A binder to this site on a KH type-2 domain-containing protein from Pentapetalae had to accommodate a chemically mixed surface. Helices placed acidic and basic side chains beside hydrophobic ones, with further nonpolar and polar groups on adjoining loops, so that burying one group risked stripping water from a charged neighbour. The binder was an antibody Fv. All structures and outcomes described here were model predictions, and none was tested experimentally.

Target sequence: MHKEAVKRPWDEDPFTLTEEVMKNISLEVVREKLLDHVHQEIPYNIEHRLVDWKELRDSSLRIEQHFITPKMSQRKILVGKKGSKIGRIGLEANEELRSIFKRNVHLILMVRLKS

Starting Fv: VH: EVQLVQSGAEVKKPGASVKVSCKASGYTSTIYLMYWVRQAPGQGLEWIGEILTRLGLTNFNEKFKSRATLTVDTSTSTAYLELSSLRSEDTAVYYCARKSSLAYWGQGTLVTVSS VL: DIQMTQSPSSLSASVGDRVTITCKASQNIQGYLAWFQQKPGKAPKGLIYSASFLQSGVPSRFSGSGSGTDFTLTISSLQPEDFATYYCQQTSSYPRTFGQGTKVEIK

Computed backbone of the complex, before any changes:
């Protein structure tokens, strides 16, 4: 009779996610970490693609994503000195994705200039 | 900037339930892990569980699983912890924290359970 | 459950001292360890994530090291504002677990 919010009284196992849902989560998590580290200099609509997705034999996930920037100045901001900014974004996203997917994640982030 | 604002202090009798709210603001992402942690007076930190927002998927510390409920109202960006069958040893400050970089904690909600 | 054991449970030190706090995991957690600072009456504050990475805004006198089961938090030159309790937390497996805390008092 009464309607509740989606009730999951406990969740003893990792949630069952389709591959498509997991891919979308991976993009959203990476975008969140981007916004945590880069402010108004990078357009909200920066091109961001999932390039590769592979489940390895040990059940870990290899995920490759690219940011494509129209200007070299934007690429330099996103990469940071010696890759420090893109590296921090990747490390933080990787840790969160590992927690969500309940398995090891090997996240690779690249920044490319639009040709 | 992400902010987590929790509901005010509560005083409860043994056997009652409490529902603590945690309102998130400052980011566009709708999918993230929200942690719940408590701290009894003079004691350390204890992880209660987590919820993956938007999807409502949860993981719990087994100690709390039978008594704790985690929910999220996505329309208000508010997470809730409900703890039932309260006992005096449940007296604690209850925190929400975003899993992300673990930089975002609510201010805490004191729950006092006394007869 | 992975148990996290901190040493020492408390210490007193003078301003300017080098302070080292250790955290030992009951099994291999790789580098999935965070450090937090908590001052009385306040929420915890993240200091270090992934064993050795400084959170934004954290002073450079804080550093973390270790992998596997043995981890350290170092404060290179203790300041008066560093009076607090420090916690480690493993994020390798469920349930997430914290060390029991190390209280740092300024002499």
């Amino acid at each position: 009779m009464h309607k509740e919010a989606v009730k999951r009284p406990w969740d003893e196992d990792p949630f069952t996610l389709t591959e498509e849902v997991m891919k979308n989560i991976s993009l959203e998590v990476v975008r969140e970490k981007l916004l945590d580290h880069v402010h108004q200099e990078i357009p909200y609509n920066i091109e961001h693609r999932l390039v590769d997705w592979k489940e390895l034999r040990d059940s870990s996930l290899r995920i490759e994503q690219h940011f494509i920037t129209p200007k070299m100045s934007q690429r330099k901001i996103l990469v940071g000195k010696k890759g420090s900014k893109i590296g921090r974004i990747g490390l933080e996203a990787n840790e969160e994705l590992r927690s969500i997917f309940k398995r090891n994640v090997h996240l690779i982030l690249m920044v490319r200039l639009k040709s | 900037e992400v902010q987590l604002v929790q509901s005010g202090a509560e005083v409860k009798k043994p056997g009652a339930s409490v529902k603590v709210s945690c309102k998130a603001s400052g980011y566009t992402s709708t999918i993230y892990l929200m942690y719940w942690v408590r701290q009894a007076p003079g004691q350390g930190l204890e992880w209660i569980g987590e919820i993956l927002t938007r999807l409502g998927l949860t993981n719990f510390n087994e100690k709390f699983k039978s008594r704790a409920t985690l929910t999220v109202d996505t329309s208000t960006s508010t997470a809730y912890l409900e703890l039932s069958s309260l006992r005096s040893e449940d007296t604690a400050v209850y925190y929400c924290a975003r899993k992300s970089s673990l930089a975002y904690w609510g201010q805490g909600t004191l729950v006092t359970v006394s007869s | 459950d992975i148990q996290m054991t901190q040493s020492p449970s408390s210490l007193s030190a003078s301003v300017g001292d080098r302070v080292t706090i250790t955290c030992k995991a009951s099994q291999n957690i790789q580098g999935y360890l965070a450090w937090f600072q908590q001052k009385p009456g306040k929420a915890p504050k993240g200091l270090i994530y992934s064993a050795s990475f400084l959170q934004s805004g954290v002073p450079s006198r804080f550093s973390g090291s270790g992998s596997g089961t043995d981890f350290t938090l170092t404060i290179s030159s203790l300041q008066p504002e560093d009076f607090a309790t420090y916690y480690c937390q493993q994020t390798s497996s469920y349930p997430r677990t914290f060390g029991q805390g190390t209280k740092v008092e300024i002499k």

Numbering runs sequentially along each chain, without an antibody scheme. Binder residues carry the prefix VH or VL, and unprefixed residues belong to the target. Each variant was built on and compared with the parent, the best design up to that point.

The first variant combined VH L57R in CDR-H2 with VL S92N in CDR-L3. The leucine had packed against F15, and the serine had formed a backbone hydrogen bond with R98. When these changes were introduced, predicted binding improved, and the variant became the parent. The arginine kept the F15 contact, lay against K102 despite their like charges, and hydrogen-bonded to the I100 backbone, while the asparagine added a hydrogen bond to R98. VH R98 also gained a salt bridge with E96, though close to K33. The added polar bonds plausibly helped, but neither change was isolated.

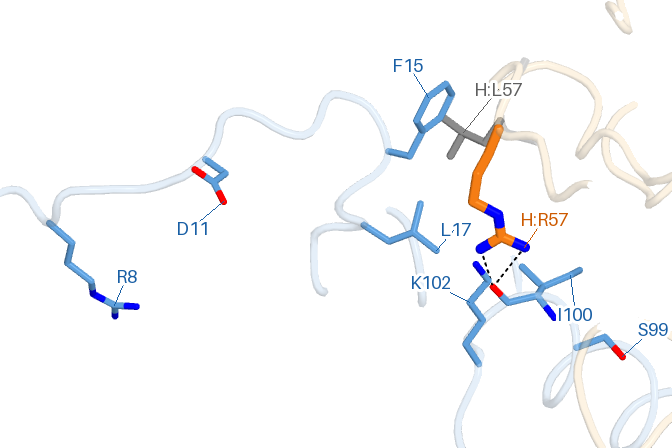
VH L57R near F15, I100 and K102, with the old side chain in gray, the new one in orange and target residues in blue. In every panel, a dashed line is a polar contact in that particular model; some don't hold up in repeat predictions, and the text doesn't count them.

VH L52R replaced a CDR-H2 leucine that rested on I100. The variant was predicted to bind far more loosely than the parent. No reliable pose emerged, but a long, charged side chain probably suited this hydrophobic contact poorly.

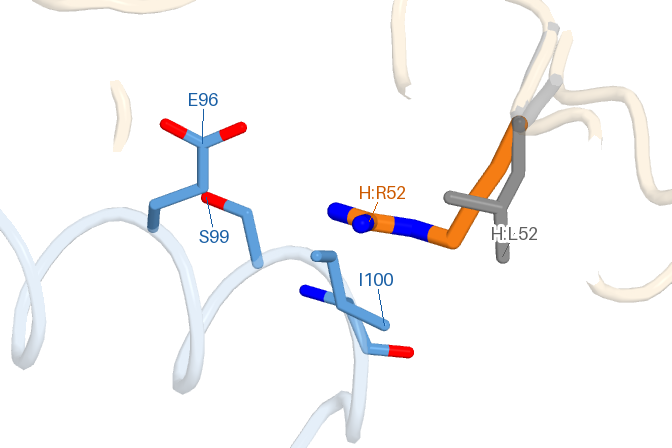
VH L52R, overlaid on the parent's pose, with E96, S99 and I100.

VL Y32D exchanged a CDR-L1 tyrosine that lay against E95 and R98. Once it was introduced, the Fv became a weaker binder in the model. The aspartate formed a salt bridge with R98, but the ring's packing disappeared, as did hydrogen bonds from VL Y49 to E92 and VL S50 to E95. The ion pair apparently could not replace a broad aromatic surface.

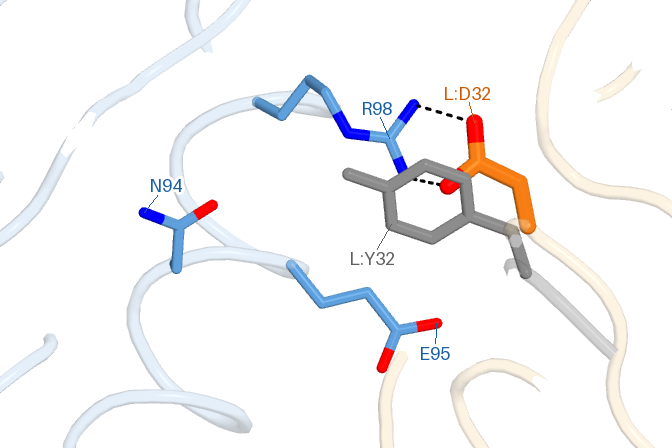
VL Y32D with N94, E95 and R98.

VL T91N altered a CDR-L3 threonine that hydrogen-bonded to E95. The change was predicted to enhance affinity and was carried forward. The asparagine kept that bond and added one to S99 and a backbone bond with R98, while VH K99 settled against S99. An amide, able both to donate and to accept hydrogen bonds, seemed well matched to this polar stretch of helix.

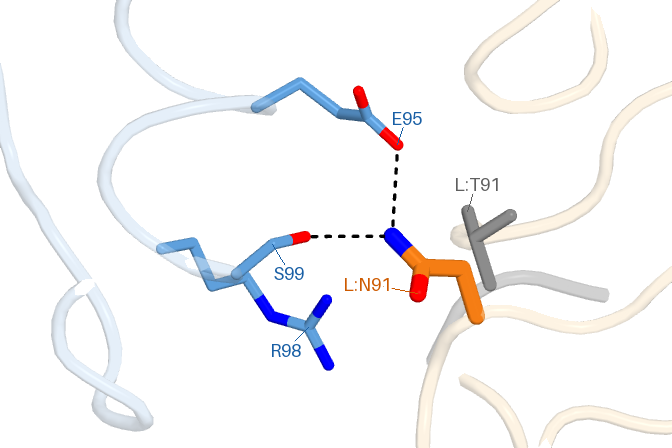
VL T91N with E95, R98 and S99.

VH R57L, VL Y32L and VL F53L were applied together. The arginine had engaged F15, I100 and K102, the tyrosine R98, and the CDR-L2 phenylalanine L91. With these changes, predicted binding declined sharply. The model could not place the complex with confidence, so the cost of removing the arginine could not be separated from that of removing the rings.

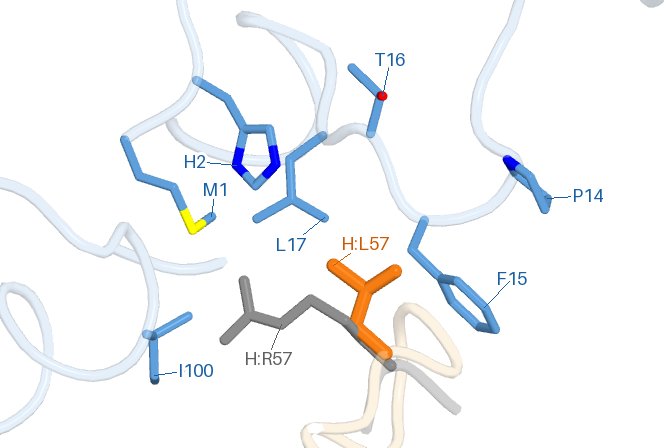
VH R57L, overlaid on the parent's pose, with F15, T16, L17 and I100.

VH R57D with VL Y32T replaced the same arginine and the tyrosine over R98. This variant was likely a far looser binder than the parent, according to the model. Its pose was uncertain, although both replacements were probably too short to reproduce the original packing.

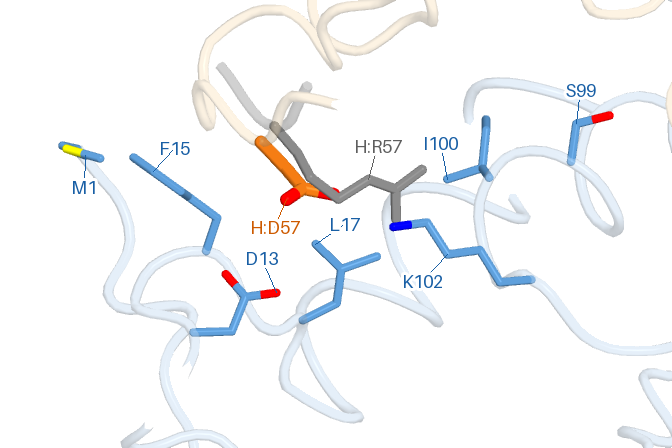
VH R57D with D13, F15, I100 and K102.

VH R57Y changed only the arginine that spanned F15, I100 and K102. Once it was introduced, the Fv became a much weaker predicted binder. The tyrosine packed along F15, T16 and L17 and hydrogen-bonded to the T16 backbone, but the I100 and K102 contacts vanished, along with a bond from VH N59 to K102. Anchoring to that segment evidently mattered more than covering the neighbouring loop.

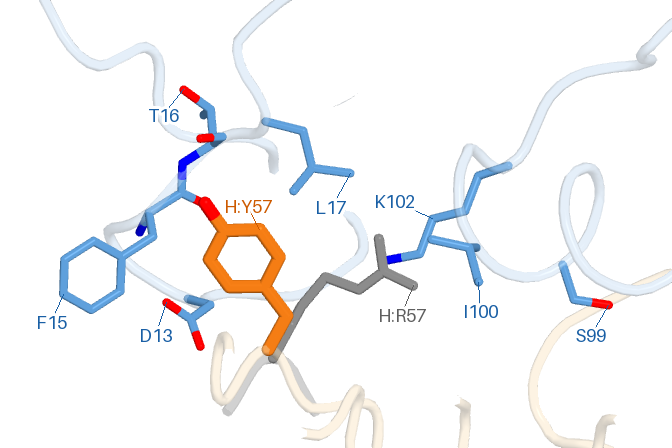
VH R57Y with F15, T16, L17, I100 and K102.

VH S29Y enlarged a CDR-H1 serine that touched E32. The computed effect was to reduce affinity. The tyrosine retained E32 and reached L35 and Y44, so the contacts alone did not explain the decline.

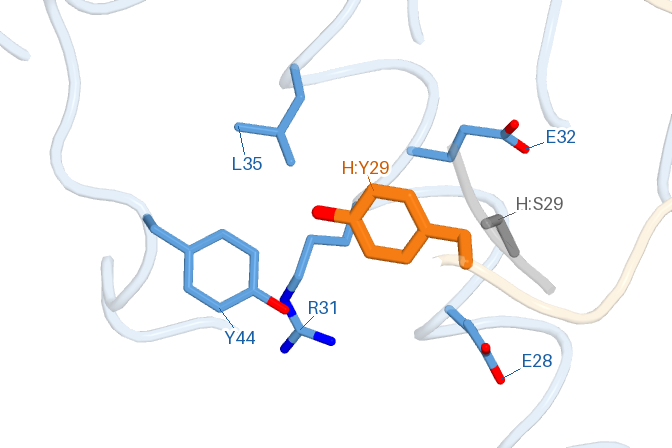
VH S29Y with E32, L35 and Y44.

VH S101E in CDR-H3 and VL S50R in CDR-L2 replaced serines that only grazed K33 and E95, respectively. When both were introduced, modelled binding declined. Each formed a salt bridge with that neighbour, and the arginine also packed on L91, but the glutamate sat near E92. Repulsion there, or the cost of desolvating new charges, may have outweighed the gains.

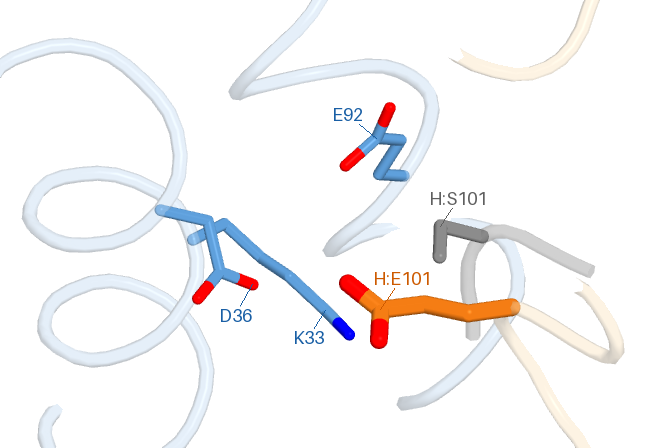
VH S101E with K33, D36 and E92.

VL Y49I was paired with VL Q55H. The framework tyrosine had hydrogen-bonded to R88 and packed against E92, whereas the CDR-L2 glutamine had merely brushed R88. The variant was expected to bind more loosely than the parent. The isoleucine made only glancing contacts and the histidine no persistent ones, suggesting that the tyrosine's reach and hydroxyl were missed.

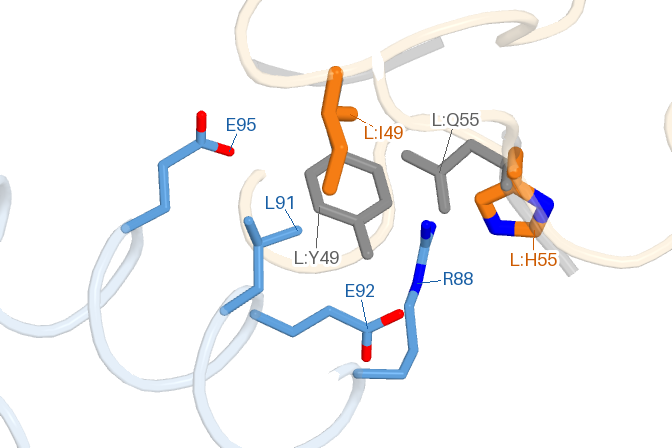
VL Y49I and VL Q55H with R88, L91, E92 and E95.

VH L52I, VH S101V and VL F53L altered residues that had packed on I100, skimmed K33 and packed on L91, respectively. Once they were introduced, the Fv became a far weaker binder by prediction. No dependable pose was available to identify the cause, but preserving hydrophobicity at the two packing positions had not been enough to protect this combination.

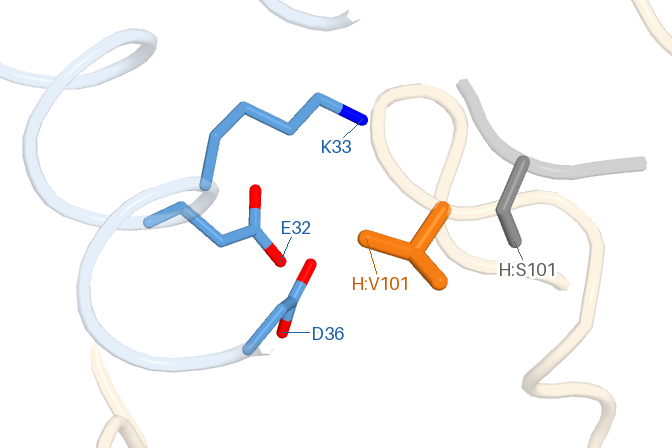
VH S101V with E32, K33 and D36.

VH S100K was combined with VL Y94R. The CDR-H3 serine had lightly touched K33 and E96, and the CDR-L3 tyrosine had lain against K102. The pair was predicted to reduce affinity greatly. The binding geometry was unresolved, though each change put a positive charge where a target lysine might have repelled it.

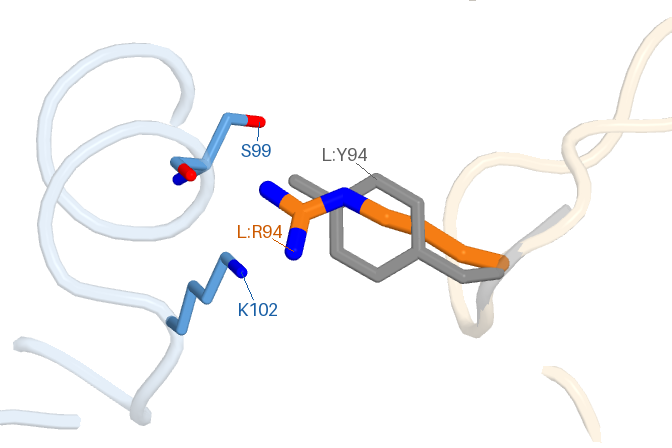
VL Y94R, overlaid on the parent's pose, with S99 and K102.

VH S29G and VH G56L replaced the serine against E32 and a CDR-H2 glycine in slight contact with F15. When they were introduced, computed binding fell steeply. Neither new residue held a stable contact, and VH I31 lost E28, although VH Y27 and VH R57 gained contacts. Adding and removing glycine may have altered the conformations of both loops.

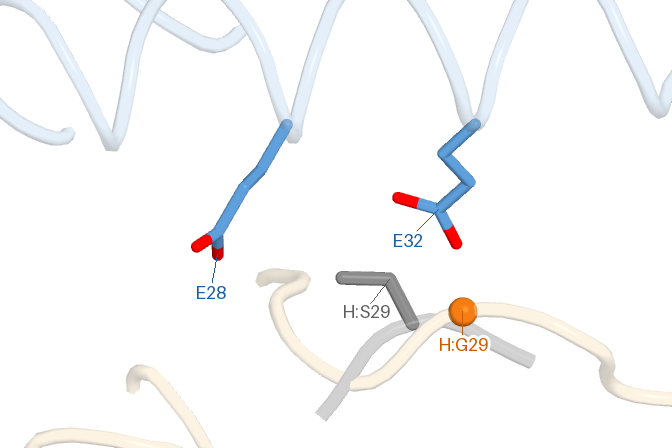
VH S29G with E28 and E32.

VL F53Y and VL Y94L changed the rings resting on L91 and K102, respectively. The model made this variant a likely tighter binder, and it became the parent. The new tyrosine packed against R88 as well as L91, the leucine only grazed K102, and VL Y32 gained contact with E95. Wider coverage of the helix was a plausible benefit, though the changes were not tested separately.

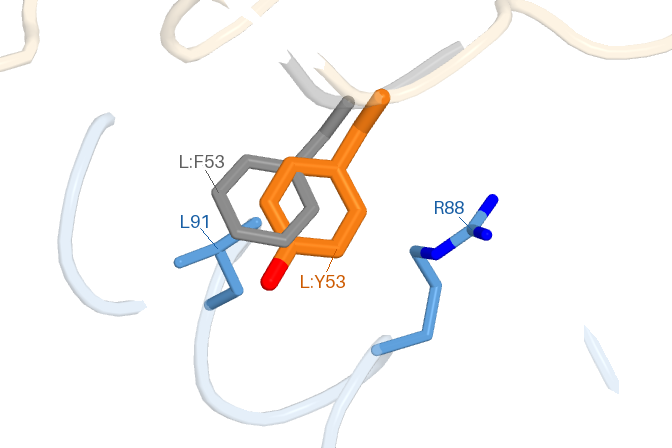
VL F53Y with R88 and L91.

VH S29R, VH I31V and VL Q55R were made together. The serine had touched E32, the CDR-H1 isoleucine had packed on I25 and E28, and the glutamine had lacked a lasting contact. Once they were introduced, the Fv became a tighter predicted binder, and all three were retained. VH R29 lay along E28, V29 and E32 and formed salt bridges with E32 and E96, despite nearby K33. The valine kept I25, while VL R55 had no steady partner. The salt bridge from VH R54 to E28 and the bond from VL S50 to E95 were lost. Charge pairing across the two helices offered the likeliest explanation, although no variant isolated it.

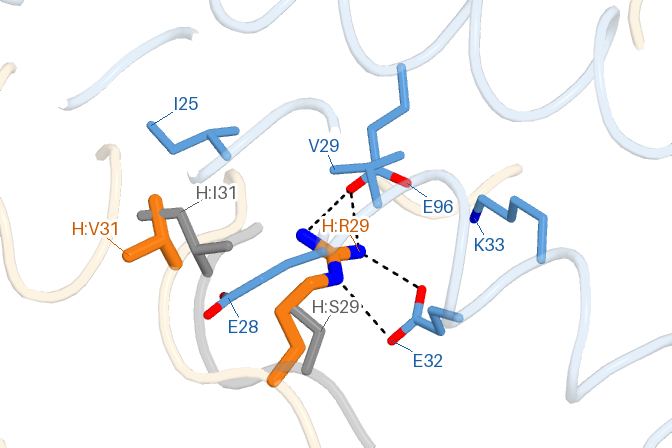
VH S29R and VH I31V with I25, E28, V29, E32, K33 and E96.

VH K99G and VH A103K, both in CDR-H3, replaced a lysine paired with E95 and an alanine with no consistent target contact. Their predicted effect on affinity was neutral, and the parent was kept. The glycine scarcely touched E96, but the new lysine formed a salt bridge with D36 and VL S50 regained its bond to E95, so losses and gains may have cancelled.

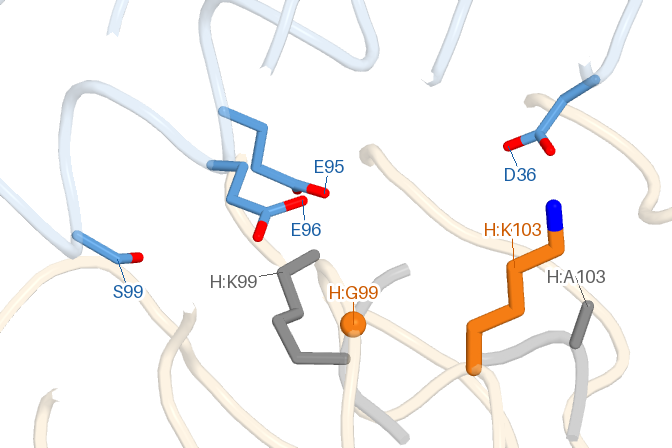
VH K99G and VH A103K with D36, E95, E96 and S99.

VH L55V in CDR-H2 accompanied VL Q30G in CDR-L1. The leucine had loosely bordered F15, L17, V21 and I25, and the glutamine R98 and N104. When these changes were introduced, predicted binding held steady, and they were not adopted. The valine packed on L17, the glycine made no regular contact, and VL N91 hydrogen-bonded to E95. Both altered positions appeared peripheral.

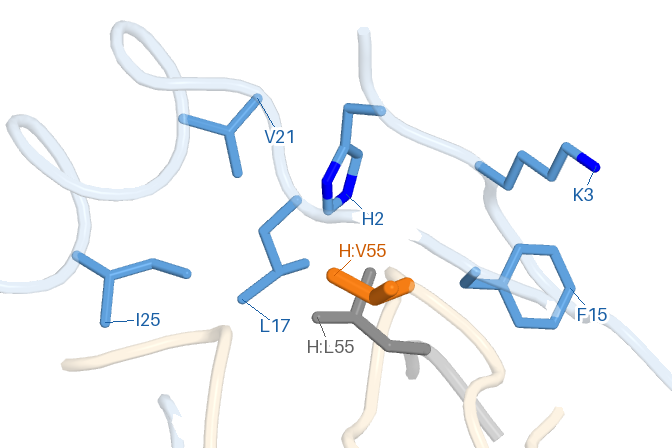
VH L55V with F15, L17, V21 and I25.

The best design overall carried VH S29R, VH I31V and VH L57R, together with VL F53Y, VL Q55R, VL T91N, VL S92N and VL Y94L. It was predicted to bind far better than the starting Fv, with a confidently modelled interface.

Final Fv: VH: EVQLVQSGAEVKKPGASVKVSCKASGYTRTVYLMYWVRQAPGQGLEWIGEILTRLGRTNFNEKFKSRATLTVDTSTSTAYLELSSLRSEDTAVYYCARKSSLAYWGQGTLVTVSS VL: DIQMTQSPSSLSASVGDRVTITCKASQNIQGYLAWFQQKPGKAPKGLIYSASYLRSGVPSRFSGSGSGTDFTLTISSLQPEDFATYYCQQNNSLPRTFGQGTKVEIK

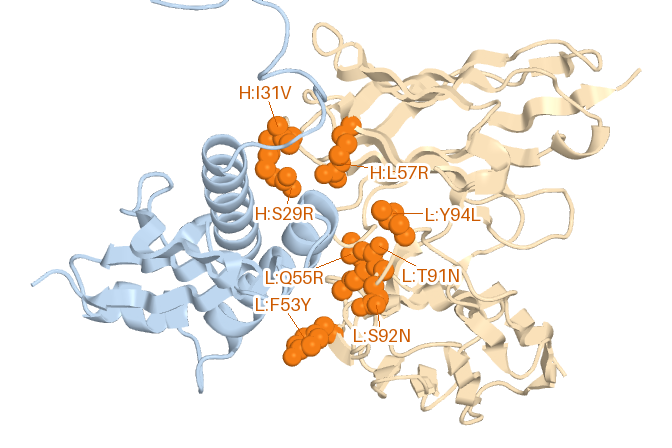
The final complex, with the target in pale blue, the binder in pale orange and side chains that differ from the start as orange spheres.

The predictions favored positive charge facing E32, E95 and E96, supplied by VH R29, VH R98 and VH K99, though the last could be traded for a lysine reaching D36. They favored aliphatic side chains at VH 31, VH 33 and VH 52 against I25, I100 and L17, and an arginine at VH 57 that could both cover F15 and bond to the I100 backbone. On the light chain, the preferred design placed tyrosines at VL 32, VL 49 and VL 53 along the helix from R88 to R98, amides at VL 91 and VL 92 for hydrogen bonding to R98 and S99, and an uncharged residue at VL 94 against K102. The predictions argued against a charge at VH 52 and tyrosine at VH 29 or VH 57. Less decisively, because most such changes came in combination, they also disfavored shrinking the three light-chain rings, altering glycine content in CDR-H1 and CDR-H2, and adding charges beside like-charged target residues without compensating contacts.